The starting design was a 113-residue nanobody, modelled against a patch of helices and loops on the GlcG protein of Gammaproteobacteria.

Target sequence: MSELTLEQANKLISKTLQTAREKEMPPIAVAVLDTGAHLKAFQREDGVSFMRVHIAQAKAWGALGMATDSSAIADRYAQDDLQRGFVNALNAMTGGQLIPLPGGVLVRNSDGLVIGAVGAAGGLSNEDEECVFAAIESLGLHR

Starting nanobody: QVQLQESGGGLVQPGGSLRLSCAASGTDLGIYGAGWYRQAPGKERELVASIDFDGYIYYAESVEGRFTISRDNVKNTLYLQMNSLKPEDTAMYYCRDGLYGSWGQGTQVTVSS

Modelled complex:
């Protein structure tokens, strides 16, 4: 399968949210994008700010657009002025579609093909990412 | 390289107060957020409080109303004011950054029975 199904997307969201509650994190928003970076599924917990709705989507969008998890985009952004300038230019060109923070993760099939991305926002960004990792693993999908 | 240095722990009587500090370098607590976690003997680390880039603050239910998280973005320092301390607050308290998830060495808080 070269794309996530809606059923898989909803399960990824459910497991991400479940992990966040087990970790007693702040409320989070979770978005799943297809390989064309179109929104496939989305849920947010009560109390999450509207900023996190956009951040969750942007984390996944940036991961697809730069072909790497958004944590690696965050590393580039922190590296030097050349990398920051480049990431800022990409963000401006796309109209605010990406954010250089952990929590956006590429989802792969068993052959290593990217089949979508998941983004989460609401807790600390590294913990948002950990919840997504757990969800991908729980469905037998790959990072 | 992220470095996080906690301080301010100690022994205190029930009902007392302590103020924890966490000085950070190699990350920016104002941009990436940060949190305080605690670990009692034999238990998992648990989130106590966090503060994000936009000033959004979250508290664990067990500490809400008693603990106050704050930060000084100029000094890149995170604080936890702990009031009305209870024996169940006894734990090692850790600072964690939001970018890399790095941990400090911890500072012990002991509330005497």
């Amino acid at each position: 399968m070269s794309e996530l199904t809606l059923e898989q997307a909803n399960k990824l969201i459910s497991k991400t949210l479940q992990t966040a509650r087990e970790k007693e994190m702040p409320p989070i928003a979770v978005a799943v994008l297809d390989t064309g970076a179109h929104l496939k599924a989305f849920q947010r917990e009560d109390g999450v700010s509207f900023m996190r709705v956009h951040i969750a989507q942007a984390k996944a969008w940036g991961a697809l657009g730069m072909a790497t998890d958004s944590s690696a985009i965050a590393d580039r952004y922190a590296q030097d002025d050349l990398q920051r300038g480049f990431v800022n230019a990409l963000n401006a060109m796309t109209g605010g579609q990406l954010i250089p923070l952990p929590g956006g993760v590429l989802v792969r099939n068993s052959d290593g093909l990217v089949i979508g991305a998941v983004g989460a926002a609401g807790g600390l960004s590294n913990e948002d990412e950990e919840c997504v990792f757990a969800a991908i693993e729980s469905l037998g999908l790959h990072r | 390289q992220v470095q996080l240095q906690e301080s301010g722990g100690g022994l205190v009587q029930p009902g007392g107060s302590l103020r924890l500090s966490c000085a950070a370098s190699g990350t920016d607590l104002g941009i990436y957020g940060a949190g305080w976690y605690r670990q009692a003997p034999g238990k998992e680390r648990e989130l106590v409080a966090s503060i994000d880039f936009d000033g959004y603050i979250y508290y664990a239910e067990s500490v809400e109303g008693r603990f106050t998280i704050s930060r000084d973005n100029v000094k890149n320092t995170l604080y936890l004011q702990m009031n009305s301390l209870k024996p169940e607050d006894t734990a090692m308290y850790y600072c964690r950054d939001g970018l890399y998830g790095s941990w400090g060495q911890g500072t012990q808080v002991t509330v005497s029975s």

Every structure and change in binding described here was predicted by computation, and none was measured. Residues are numbered sequentially along each chain, not by an antibody scheme.

In the nanobody's CDR2, D52 and D54 formed salt bridges with target R52, F53 lay against target M51 and I55, and Y58 covered target M25, P26 and P27. In CDR1, Y32 rested on target L101. In CDR3, R96 paired with target E127 and E130, G98 shared a backbone hydrogen bond with target N126, L99 met target P102, and Y100 hydrogen-bonded to target D75. From the framework, Y37 reached target L124 and E127, L47 touched target P26, and E46 sat near the like-charged target E24.

Each candidate carried one or more swaps in the nanobody and was compared with the parent sequence, the best design up to that point.

With D54->S, computed binding went down. Serine still hydrogen-bonded to target R52, but the salt bridge was gone, and binder F53 traded target M51 for L101. A neutral hydroxyl was apparently a poor substitute for a negative charge beside this arginine.

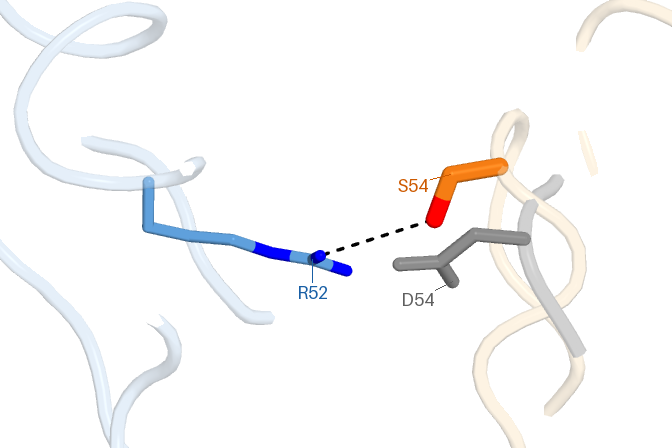
D54->S beside target R52, with the old side chain in gray, the new one in orange and the target in blue. These views use one predicted model apiece and draw its polar contacts as dashes; the text follows the consensus of the predictions, so the two can differ.

Y56->T/Y100->F left predicted binding essentially unchanged. Binder Y56 had only grazed the target, whereas threonine settled against target S49. Phenylalanine, lacking a hydroxyl, lost the hydrogen bond to target D75. The nanobody shifted, gaining hydrogen bonds to target E24 while losing one to E127, so gains and losses may have cancelled. The parent sequence was retained.

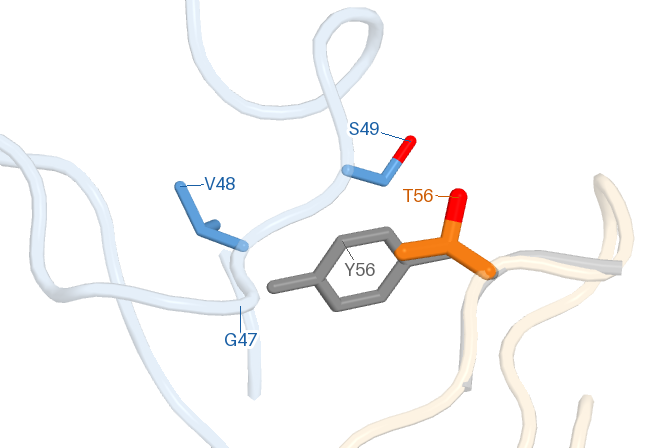
Y56->T near target G47, V48 and S49, with the old binder superimposed on the new pose.

Y100->L was computed to be strongly unfavorable. The tyrosine had hydrogen-bonded to target D75, and the leucine variant could not be placed reliably. Since the previous candidate lost that bond at no net cost, the aromatic ring may have mattered, though its accompanying swap clouded the comparison.

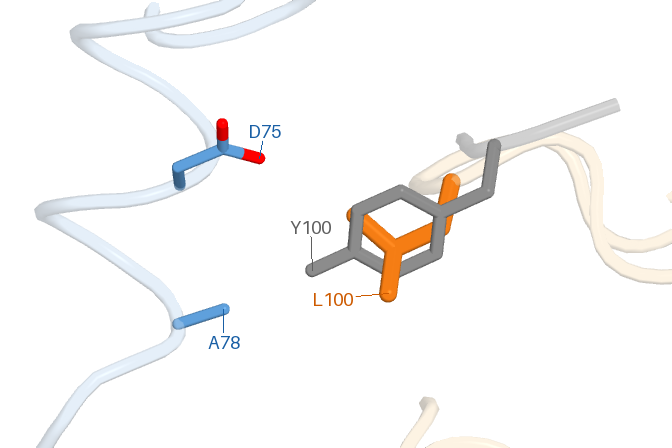
Y100->L with target D75 and A78.

After F53->W/Y56->Q, computed binding stayed about level. Tryptophan kept target I55 and exchanged M51 for R52, to which the glutamine also hydrogen-bonded. Framework packing against target L124 and P26 was lost, perhaps offsetting the new contacts. Neither swap was carried forward.

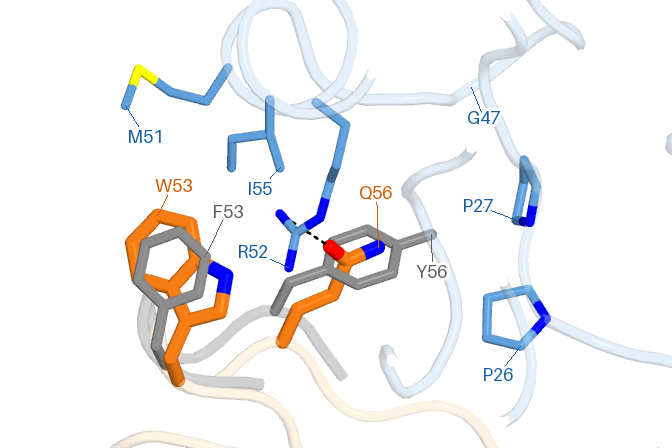
F53->W/Y56->Q among target P26, P27, G47, M51, R52 and I55.

D28->T/D52->A reduced predicted binding. Binder position 28 had no lasting target contact before or after. Binder D52, however, had both packed against target R52 and paired with its charge, while alanine hardly reached it. The lost salt bridge was the likelier cause, although the swaps were not tested separately.

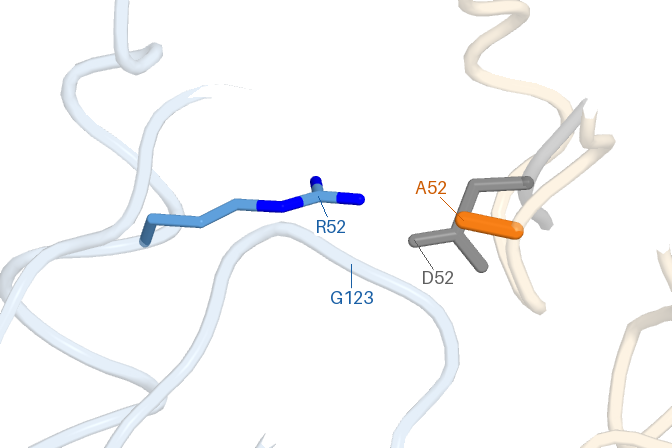
D52->A with target R52 and G123.

For Y58->P/L99->F, computed binding fell sharply. The original residues had covered target M25 to P27 and P102, respectively, and no dependable pose emerged for their replacements. Proline removes an aromatic face and constrains the backbone, while phenylalanine needs more room than leucine, so either could have contributed.

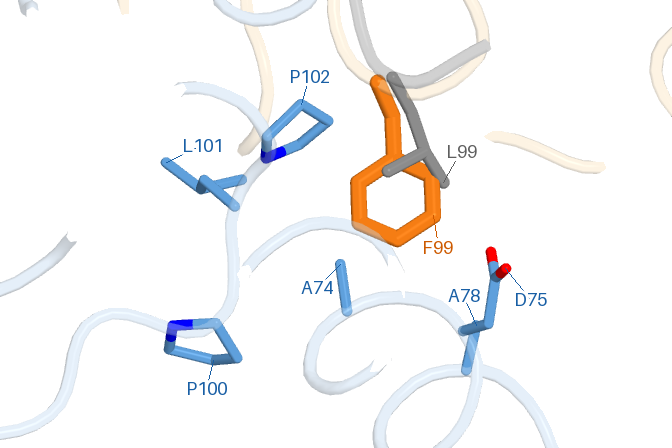
L99->F near target A74, D75, A78 and P100 to P102.

Y56->W improved predicted binding. Where tyrosine had merely brushed target P27, G47 and R52, tryptophan packed against target P26, P27, V48, R52 and G122. Its larger ring system probably filled space that tyrosine left open, and proline rings and arginine side chains both make good partners for an aromatic face. This candidate became the parent sequence.

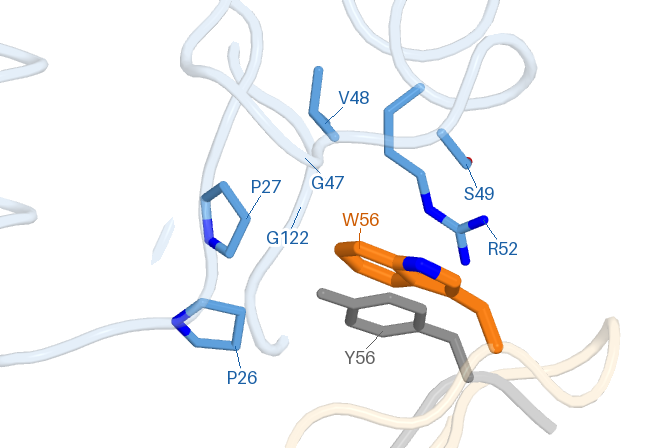
Y56->W among target P26, P27, V48, R52 and G122.

W56->Y/D97->I was computed to be highly unfavorable and gave no trustworthy pose. It surrendered the tryptophan's packing and replaced an aspartate that only skimmed target L124 and N126. The reversal presumably explained part of the drop. Binder D97 may also have helped shape CDR3, but its contacts did not establish that.

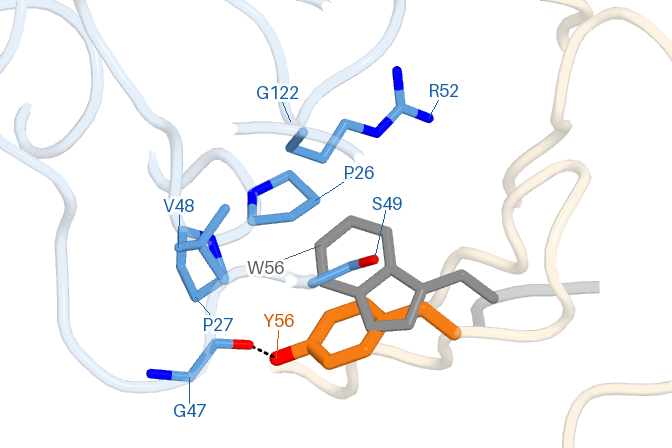
W56->Y with target P26, P27, V48, R52 and G122.

With R96->I, predicted binding was reduced. Arginine had lain along target L124 and E127 and formed a salt bridge with the latter. Isoleucine made only glancing contact with target L124, and binder Y37 lost its packing there too. A short hydrocarbon side chain seemed to lack both the reach and the charge for this acidic patch.

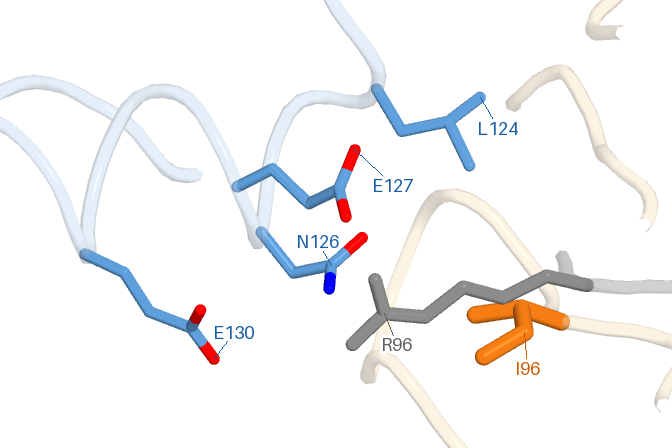
R96->I facing target L124, N126, E127 and E130.

Y58->V sent computed binding down steeply. Tyrosine had spanned target P26 and P27, whereas valine reached only P26. Hydrophobic character alone was apparently insufficient without a broad ring to cover both prolines.

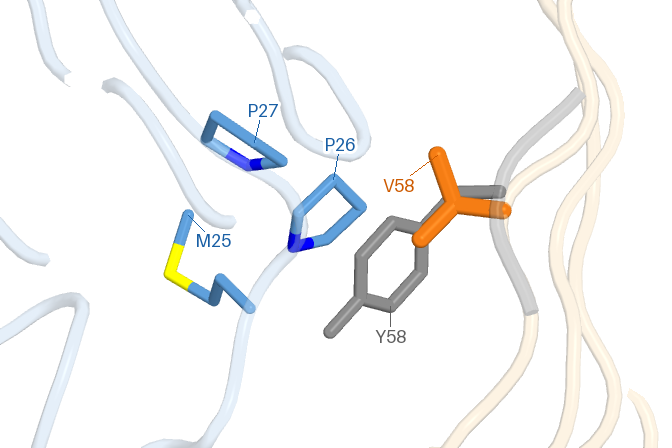
Y58->V beside target M25, P26 and P27.

Y58->W/L99->V was computed to be unfavorable. Tryptophan lay over target E24, M25 and P26 but no longer met P27. Valine preserved the contact with target P102, while binder R96 lost its packing against target L124 and E127. The larger ring may have sat less well on the prolines, though the cost could not be assigned to one swap.

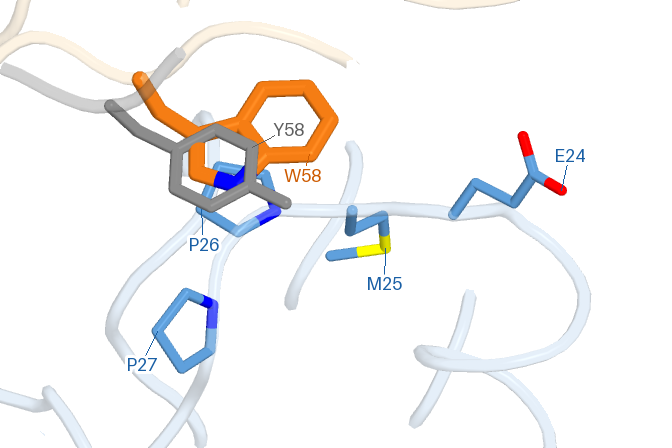
Y58->W along target E24, M25, P26 and P27.

Y58->R greatly reduced predicted binding. The variant had no reliable placement, so its contacts could not be read. A flexible, charged chain was plausibly a poor replacement for a flat ring on target P26 and P27, even with the acidic target E24 nearby.

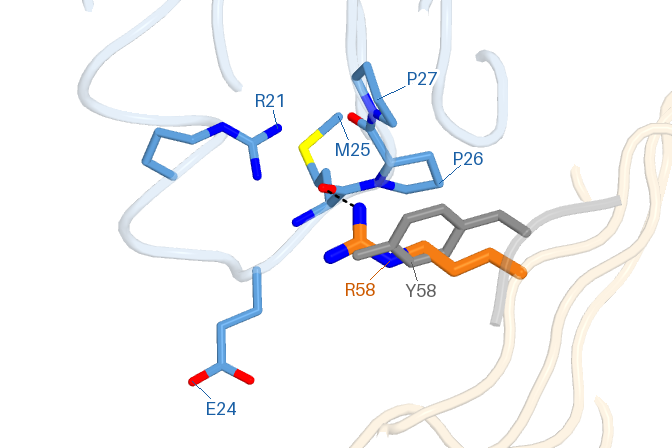
Y58->R with target R21 and E24 to P27.

Under G33->P/R96->F, computed binding dropped a long way, and the pose was left uncertain. Phenylalanine could not reproduce the arginine's salt bridge with target E127. Binder G33 had scarcely touched target L124, but proline there could have strained the backbone. Their separate effects remained unknown.

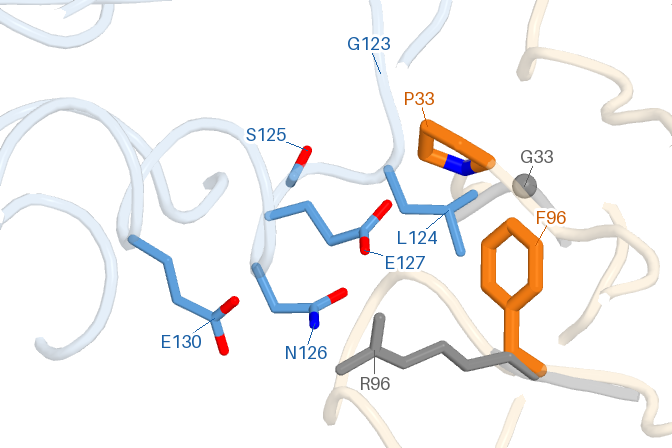
G33->P/R96->F overlaid on the earlier design's pose, near target G123 to E127 and E130.

G98->F was computed to be very unfavorable. In the parent sequence, the glycine backbone hydrogen-bonded to that of target S125, and with phenylalanine no convincing complex was found. Such a close approach between main chains probably left little room for a bulky side chain.

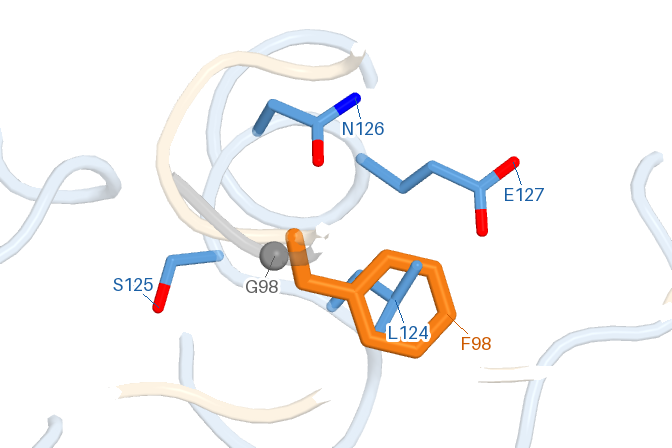
G98->F overlaid on the earlier design's pose, near target L124, S125, N126 and E127.

When D54->S was made in the parent sequence carrying W56, predicted binding was sharply reduced. The salt bridge to target R52 gave way to a faint contact. Neighboring binder residues lost packing as well: D52 against target R52, F53 against target M51, and W56 against target P27. This suggested that the aspartate helped seat much of CDR2.

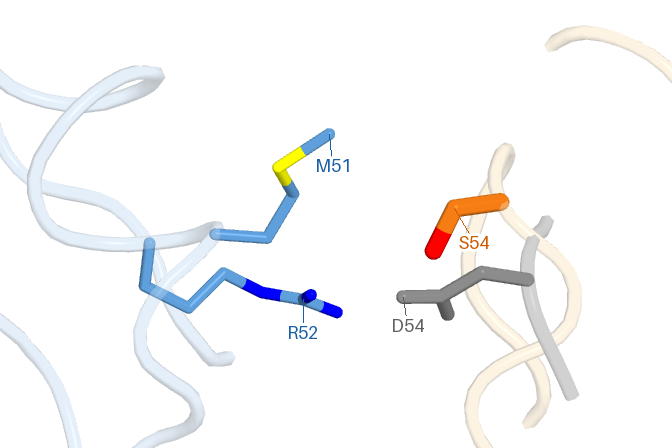
D54->S with target M51 and R52.

With D28->I/Y32->F, computed binding went up. Phenylalanine kept target L101 and added target A74 and A78, while isoleucine only brushed target R84. Elsewhere, binder I31, F53 and L99 gained packing against target Y77, L101 and A74, respectively. Removing the hydroxyl may have let the ring settle into this nonpolar patch, although neither swap was tested alone. Both were carried into the new parent sequence.

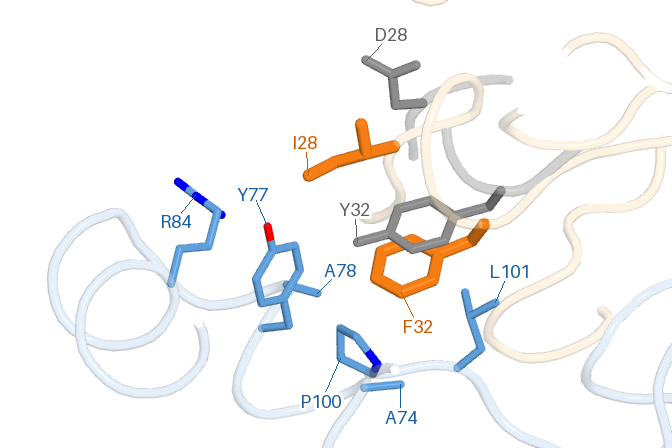
D28->I/Y32->F among target A74, Y77, A78, R84, P100 and L101.

R96->S brought a large fall in computed binding. Arginine had bridged to target E127 and E130 and rested on target L124, and the serine variant could not be positioned with confidence. As with isoleucine, the result pointed to a need for a long, positively charged side chain.

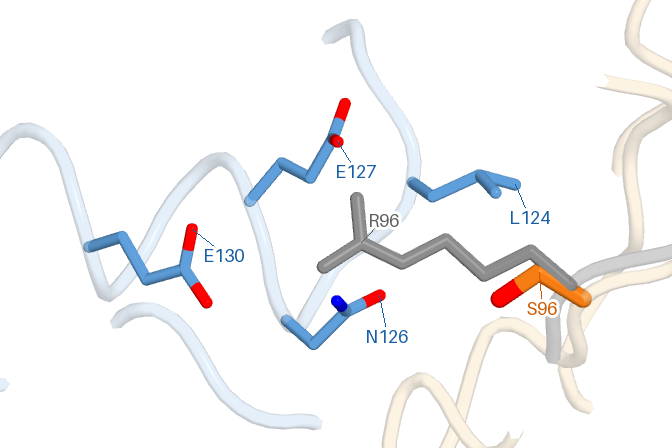
R96->S facing target L124, N126, E127 and E130.

F32->R reduced predicted binding. Phenylalanine had nestled against target A74, A78 and L101, but arginine found no stable partner. Binder I31 and L99 lost their packing on target Y77 and A74, and binder Y100 lost its hydrogen bond to target D75. A backbone bond gained between binder G98 and target S125 evidently did not compensate. The charge was probably ill suited to so nonpolar a surface.

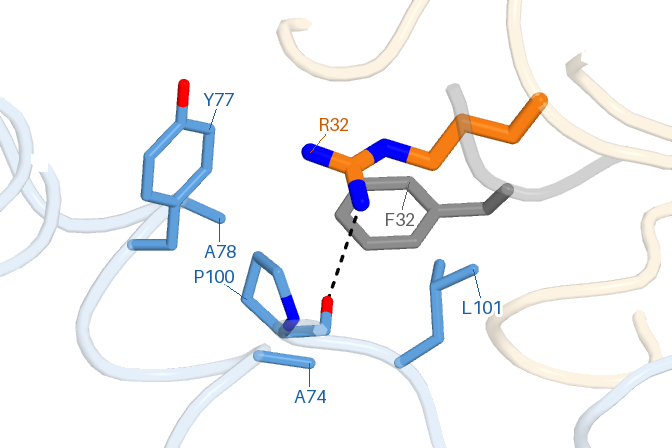
F32->R near target A74, Y77, A78, P100 and L101.

The best design overall carried D28->I/Y32->F/Y56->W. Its predicted binding was greatly improved over the start, and its interface was modelled with confidence.

Final nanobody: QVQLQESGGGLVQPGGSLRLSCAASGTILGIFGAGWYRQAPGKERELVASIDFDGWIYYAESVEGRFTISRDNVKNTLYLQMNSLKPEDTAMYYCRDGLYGSWGQGTQVTVSS

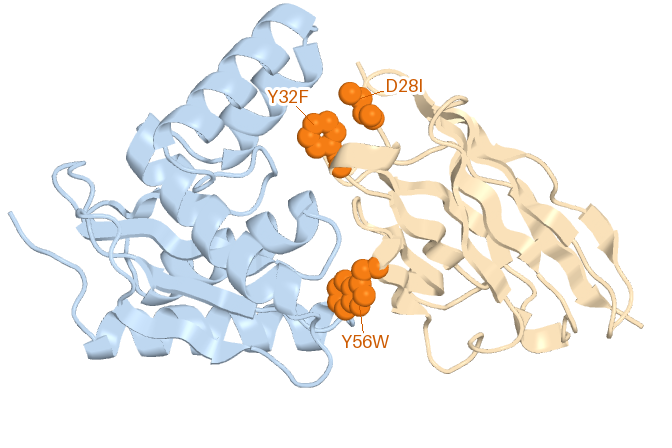
The whole final complex, with the target in pale blue, the binder in pale orange and the side chains that differ from the start as orange spheres.

Against this target, the predictions favored two charged anchors: binder D52 and D54 around target R52, and binder R96 reaching target E127 and E130. They also favored aromatic rings matched to their surfaces, with tryptophan at binder position 56 against target P27, V48 and R52, and tyrosine at 58 across target P26 and P27. Phenylalanine at binder position 32, introduced together with I28, suited the nonpolar patch of target A74, A78 and L101, supported by binder I31, F53 and L99. In CDR3, the models favored keeping G98 for a close backbone approach and Y100 beside target D75.

The predictions disfavored neutralizing either anchor, placing arginine at binder position 32 or 58, giving up the ring at 58 or 100, and adding bulk at 98. Computed binding rose in the candidates that extended nonpolar packing while leaving the salt bridges intact.